Interviewer: The target is the Holliday junction resolvase from Thermoplasmatales.

Target sequence: MNILIGTKNTLDRITKNLDPVSKDVVYTMMDKPFYVARAAGSFGADLVALRDDYSLVIEVKSSSRSQLTFSEASGTKQDQALKLHNRCILSGLFITYAYRLKNYKGDFWRFFSIESDYQYRGKMRGLYELLPKQEITRTGNYILRWEGGLPLTTLVNYLNS

Starting minibinder: SRDRRRLRILKKFENFLVRIFRKLRKFIKALDSADDDDDSAYKKIKKEYKKEQAKFNRAYNIYQRALAEYREERRRRRRRQ

A model of the two together, with the target as the first chain:
């Protein structure tokens, strides 16, 4: 996720197939970059992205499929997501899922969070409310449907307004 | 021609994107200004924003695919010249 760092070469690559309006929005990341670090350990998020106004805990998903079901077959994937979710709540934070659809050109990133009872405040409340939440299958599994996620350009427009 | 028609449609959608990003900025300002104790007004603004977001996401996905296909097709034509 070098996008959040605001590296020009990365922004050039991800915007080359975008319209001029979306390009302009994404390039604002050069003006307001995040400090991004990989999270240590086997449990927890893939990335932490920090700025003076937002603290993002990010899980990255990449798939050629337009939906991702969290399986309970092993009891590990959805359970681990819920453990991370609960740890985030203890600190007044939430998980952000960054879902990349492989083999699509243009703006292929979509963003989601998990339903939470926590009462976020200020800018984090606004961001949480903006993010689409997971759906639940009839068998109780979390599911992310790529076409229902928040586009990268919309997320950046929000973060840098 | 077909290319001119496609370009007009893409330009109309770019203008739509400008309007939508302005609307999202207004929504952000409204949320930042909302009294945390006035949950009914906040929830009403959120509900309307989510409806518009869903409509936008569907249209945006179609538009981005169409734009990418147009640029790929144009690139192939330039190679033949």

Designer: All the structures and binding outcomes here are computational predictions, not experimental measurements.

Interviewer: What happens with I28V and Y42D together?

Designer: The variant ranks far worse than the starting design, our template. Ile28, in the binder's first helix, lies against target Tyr158, while Tyr42, in the second, packs and hydrogen-bonds with target Arg125. After the edits, the model cannot place the binder reliably. Both side chains shrink, so lost packing is plausible, but either edit could be responsible.

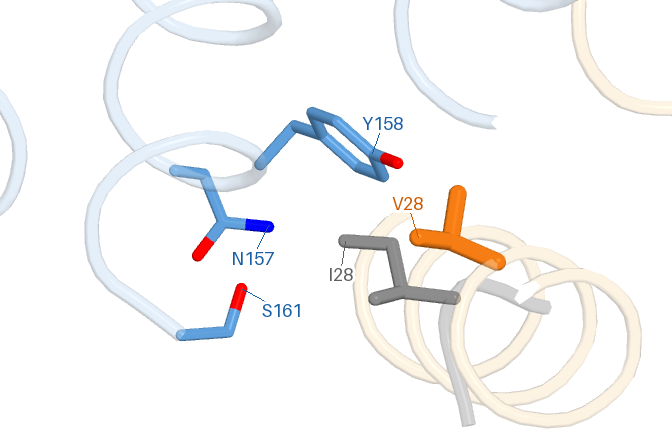
The I28V edit near target Asn157, Tyr158 and Ser161, with the old side chain gray, the new one orange and target residues blue. Dashes in these pictures mark polar contacts in a single prediction; the text goes by what most predictions agree on, which may be fewer bonds.

Interviewer: How about E14L with Q64G?

Designer: The predicted effect is strongly negative. In the template, first-helix Glu14 rests on target Asp19 and Pro20, and second-helix Gln64 hydrogen-bonds to that same aspartate. The variant has no dependable bound structure. Leucine puts a nonpolar group beside a charge, while glycine removes the hydrogen-bonding side chain and tends to weaken helices; either might explain it.

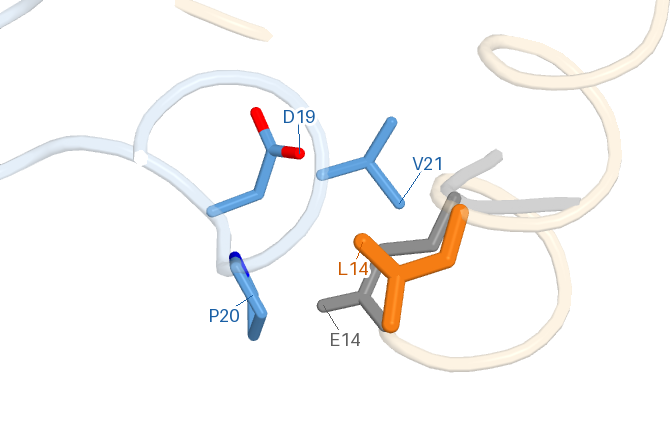
E14L beside target Asp19, Pro20 and Val21.

Interviewer: What does K46R do?

Designer: It is predicted to be tolerated, with no real gain. Lysine and arginine at this second-helix position both pack against target Glu129 and form a salt bridge with it, so either long, positive side chain seems to serve. Hydrogen bonds to target Asn157 and Gly149 disappear elsewhere, at no apparent net cost. The template keeps Lys46.

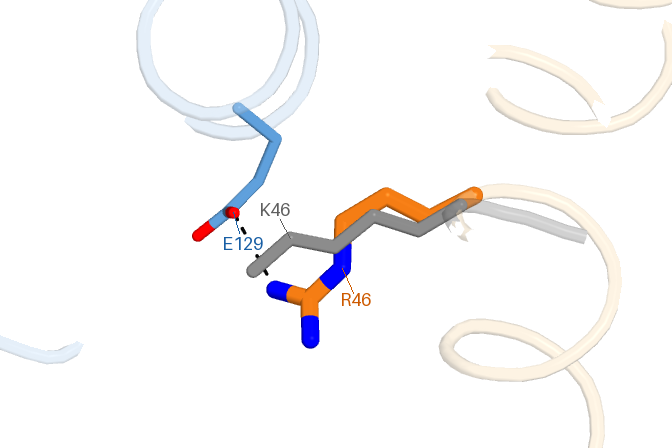
K46R with target Glu129.

Interviewer: And N61T, further along that helix?

Designer: It ranks about level with the template. Binder Asn61 hydrogen-bonds to Arg110, on a target strand, and touches target Trp146. Threonine preserves both interactions and adds packing and a backbone hydrogen bond with target Tyr104, while binder Glu14 slips off target Asp19. A small, neutral polar residue appears sufficient, and Asn61 stays.

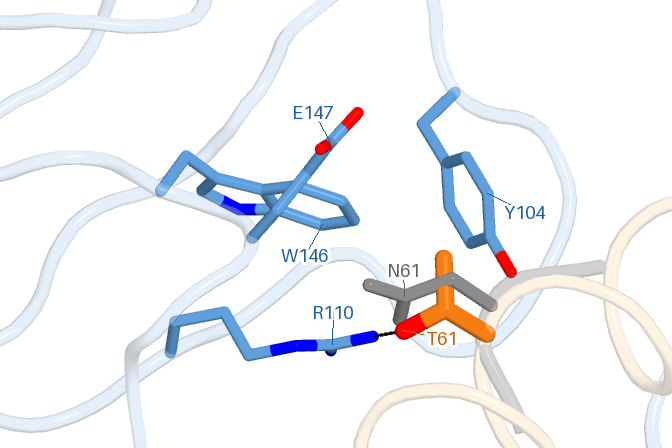
N61T among target Tyr104, Arg110, Trp146 and Glu147.

Interviewer: Suppose the edits are N61D and E72I.

Designer: That variant is less likely to bind, by the model. Asp61 hydrogen-bonds to target Tyr104 but loses the contacts with Arg110 and Trp146, although its charge might seem to suit an arginine. Later in the helix, Ile72 cannot maintain the salt bridge from Glu72 to target Lys105. Either loss could matter, and neither edit is kept.

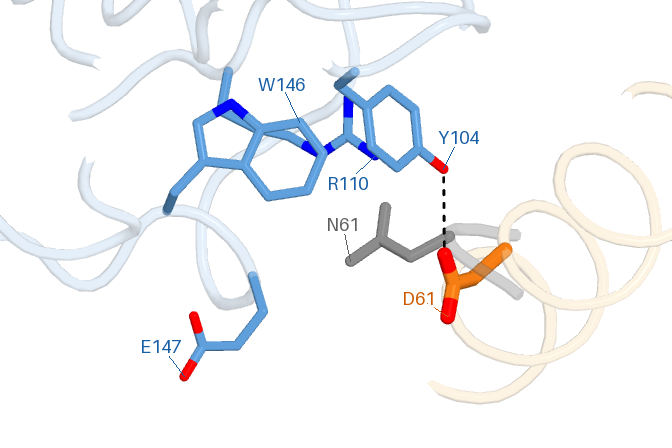
N61D with target Tyr104, Arg110, Trp146 and Glu147.

Interviewer: How does N57S fare?

Designer: The predicted effect is neutral. Asn57, midway along the binder's second helix, hydrogen-bonds to the backbone of target Gly149. The shorter serine only grazes that residue and nearby Glu147 and Pro151. The hydrogen bond therefore looks dispensable, though the template remains unchanged.

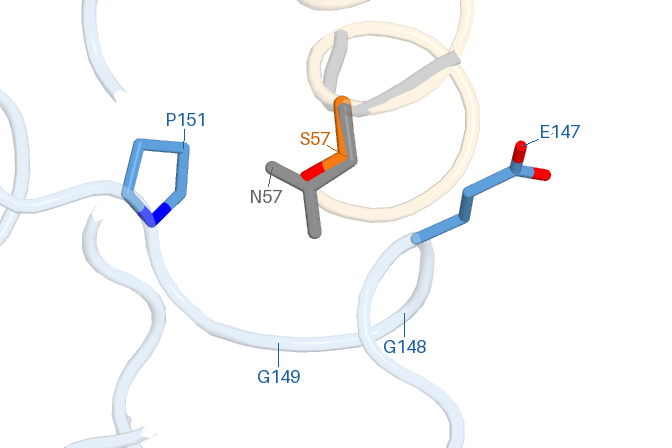
N57S near target Glu147, Gly148, Gly149 and Pro151.

Interviewer: What about N57I?

Designer: This variant ranks better and becomes the template. Isoleucine trades the hydrogen bond for packing against target Gly148 and Pro151. Glycine and proline offer an exposed backbone and a nonpolar ring, which probably suit a branched hydrophobic side chain. Binder Phe56 also settles onto Pro151, and Gln64 gains a hydrogen bond to target Ser22, although binder Asp36 loses its salt bridge to target Arg121.

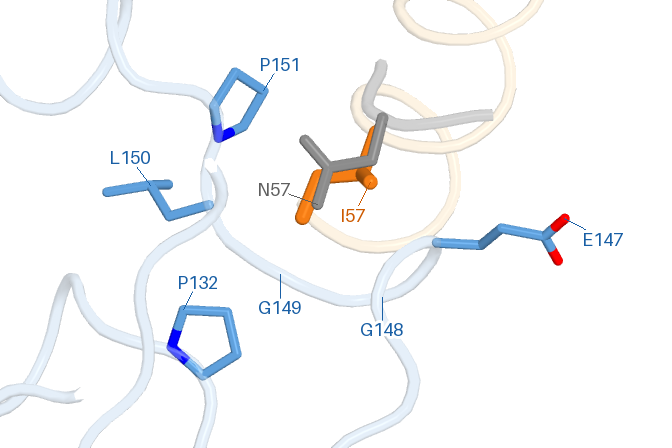
N57I with target Pro132 and the stretch from Glu147 to Pro151.

Interviewer: From there, what do R25Q and I57Y do?

Designer: They are predicted to be severely damaging. In this template, first-helix Arg25 hydrogen-bonds to Ser161 at the target's C-terminus, and Ile57 covers target Gly148 and Pro151. The variant cannot be docked with confidence. Tyrosine may be too bulky for that surface, or the shorter, uncharged glutamine may fail to replace arginine. Both edits are dropped.

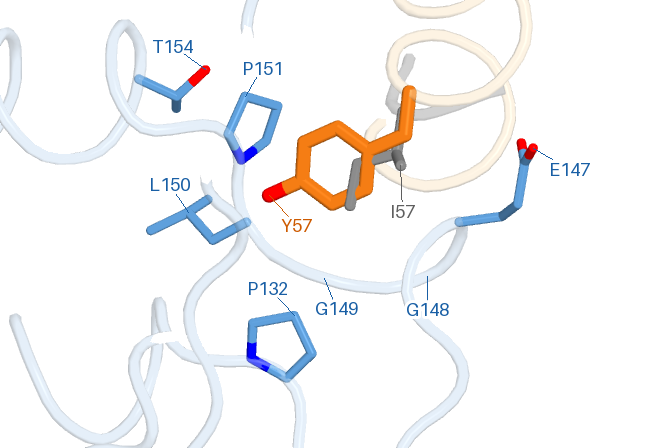
I57Y near target Pro132, Gly148, Pro151 and Thr154.

Interviewer: Take F21V with R71K.

Designer: The pair ranks worse. Phe21, in the binder's first helix, spreads across target Val25, Thr153, Thr154 and Asn157, whereas valine only brushes Asn157. Late in the second helix, Lys71 reproduces the arginine's packing on target Asn17 and its hydrogen bond to the backbone of Leu18. That makes the missing aromatic ring the likelier cause, though neither edit is tested alone.

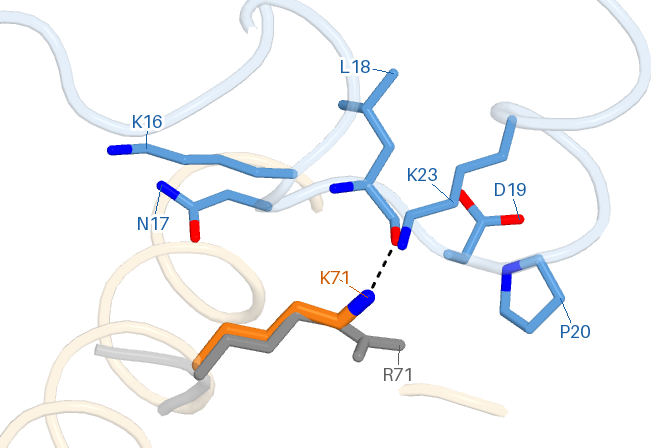
R71K beside target Asn17, Leu18, Asp19 and Lys23.

Interviewer: What is the result for N61F?

Designer: By the model, it is far less likely to bind. Binder Asn61 now makes hydrogen bonds with target Tyr104, Arg110 and the backbone of Glu147. With phenylalanine, no convincing complex emerges. Its ring cannot hydrogen-bond to these partners and may crowd the site. That reading fits the tolerance for threonine, and Asn61 remains.

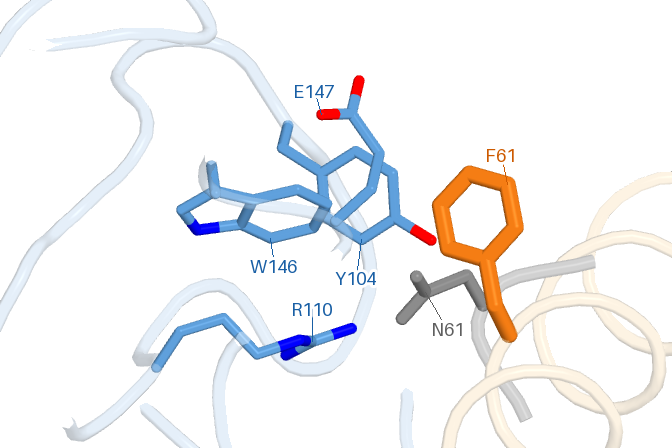
N61F among target Tyr104, Arg110, Trp146 and Glu147.

Interviewer: How do Q53R and Y63F compare with the template?

Designer: Their predicted effect is positive, and both are carried forward. Both sit in the second helix. Gln53 hydrogen-bonds to the backbone of target Leu130, whereas arginine reaches the backbones of Glu129, Leu130 and Leu131 and packs on Pro132. Carbonyls exposed at the end of a target helix are natural partners for arginine, perhaps offsetting the like charge of target Lys133. Meanwhile, Phe63 rests on target Asp19, whereas Tyr63 has no stable contact in the outgoing template. The gain belongs to the pair.

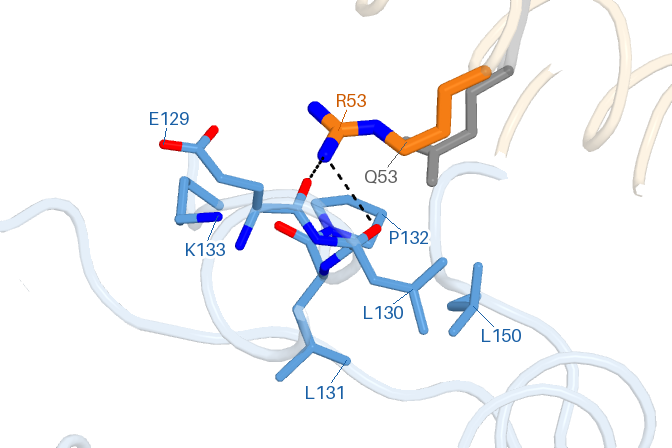
Q53R with target Glu129 through Lys133 and Leu150.

Interviewer: What follows from R53G and F63L?

Designer: The variant ranks much worse. Gly53 gives up the arginine's backbone hydrogen bonds and its contact with target Pro132, and Leu63 no longer holds against target Asp19. Binder Phe21 also shifts away from target Thr154 and Tyr158. Lost contacts and glycine's poor helix propensity could both contribute, and the template stands.

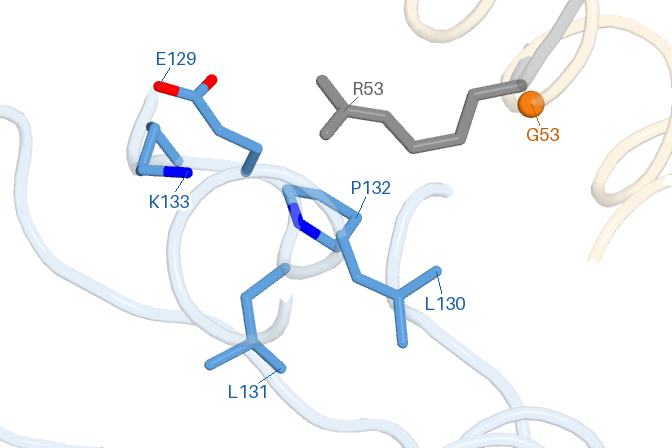
R53G beside target Glu129 through Lys133.

Interviewer: And E14Q with R53F?

Designer: Together they are predicted to be tolerated, without improving on the template. Gln14 turns a like-charge encounter with target Asp19 into a hydrogen bond, and still touches target Val21. Phe53 loses the arginine's hydrogen bonds but packs on target Pro132 and Leu150. Position 53 may therefore accept different large side chains, although a gain from one edit could mask a loss from the other. Neither is adopted.

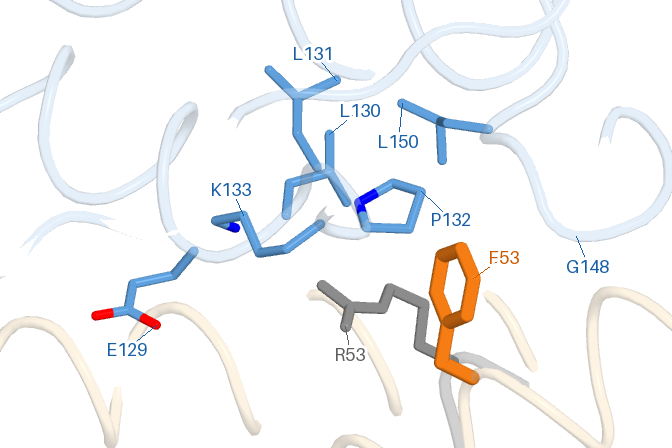
R53F near target Glu129 through Lys133, Gly148 and Leu150.

Interviewer: What do L7A and D32E give?

Designer: A variant that is more likely to bind, by the model, and it becomes the template. Position 7, early in the first helix, makes no lasting target contact as leucine or alanine. At the other end of that helix, Asp32 only skims target Arg125, while the longer glutamate packs on target Gly126 and hydrogen-bonds to Tyr158. Binder Arg25 also gains backbone hydrogen bonds to target Tyr158 and Ser161. Glutamate's reach is the more visible explanation, but a contribution from Ala7 cannot be excluded.

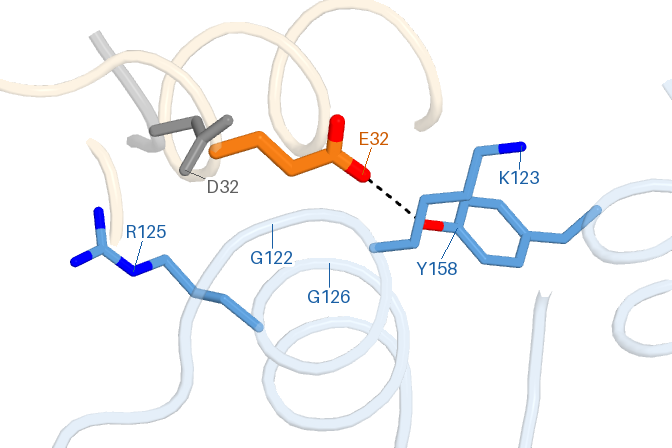
D32E with target Gly122, Lys123, Arg125, Gly126 and Tyr158.

Interviewer: How about A68R and R71N, late in the second helix?

Designer: The predicted effect is negative, so both are discarded. Arg68 touches target Lys105, which Ala68 does not, but this brings like charges together. Asn71 loses the arginine's hydrogen bonds to the backbones of target Asn17 and Leu18. Since lysine earlier keeps contact with that loop, position 71 may need length, though either edit could account for the decline.

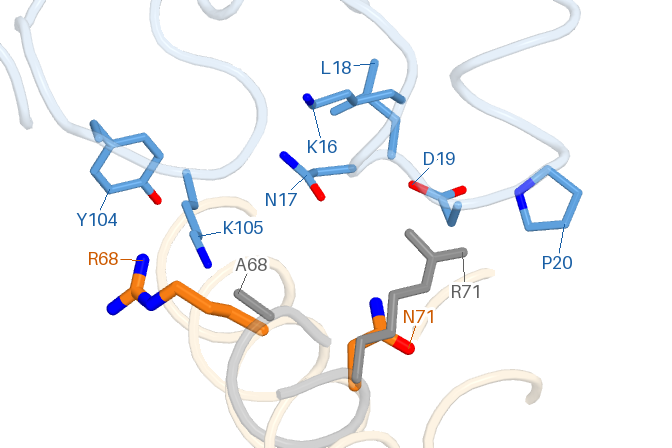
R71N and A68R near target Lys16 through Pro20, Tyr104 and Lys105.

Interviewer: What happens with R25Y and E32A?

Designer: They are predicted to be damaging. Tyr25 still packs on target Tyr158 and Ser161 but lacks the arginine's hydrogen bonds to them. Ala32 loses the hydrogen bond to Tyr158 and only just reaches target Gly126. Both first-helix edits remove polar links to the target's C-terminal region, suggesting that packing alone is not enough there. The template is retained.

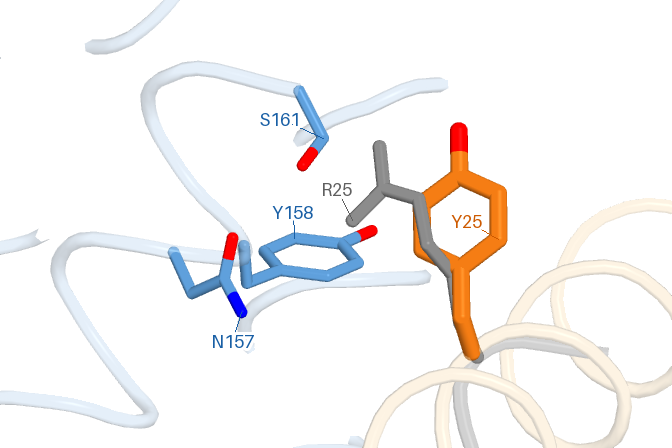
R25Y beside target Asn157, Tyr158 and Ser161.

Interviewer: Which design comes out best overall?

Designer: The one carrying L7A, D32E, Q53R, N57I and Y63F. It ranks far better than the start, and its predicted interface is confident.

Final sequence: SRDRRRARILKKFENFLVRIFRKLRKFIKALESADDDDDSAYKKIKKEYKKERAKFIRAYNIFQRALAEYREERRRRRRRQ

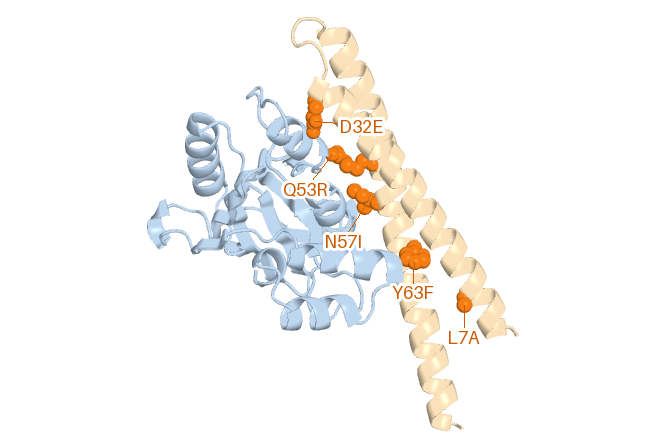
The final complex, with the target pale blue, the binder pale orange and the side chains that differ from the start as orange spheres.

Interviewer: What does this target want from a binder?

Designer: On the binder's first helix, the predictions favor an aromatic residue at 21 against target Thr154, Asn157 and Tyr158, with hydrophobic Ile28 nearby. They also favor long hydrogen-bonding side chains, Arg25 and Glu32, reaching the target's C-terminal region.

On the second helix, the clearest single-edit preferences are for isoleucine at 57, over target Gly148, and a small, neutral polar residue at 61, facing target Arg110. Either lysine or arginine at 46 pairs with target Glu129, and a large side chain at 53 meets target Pro132. The favored design also sets Tyr42 against target Arg125, Phe63 and Gln64 against target Asp19, and Arg71 along the backbone of that loop. Tyr60 hydrogen-bonds to target Asp107 and Thr153 but is never edited.

The predictions argue against phenylalanine at 61. More tentatively, because the edits come in pairs, they disfavor tyrosine at 57, glycine at 53 or 64, and markedly shorter side chains at 21, 32, 42 or 71.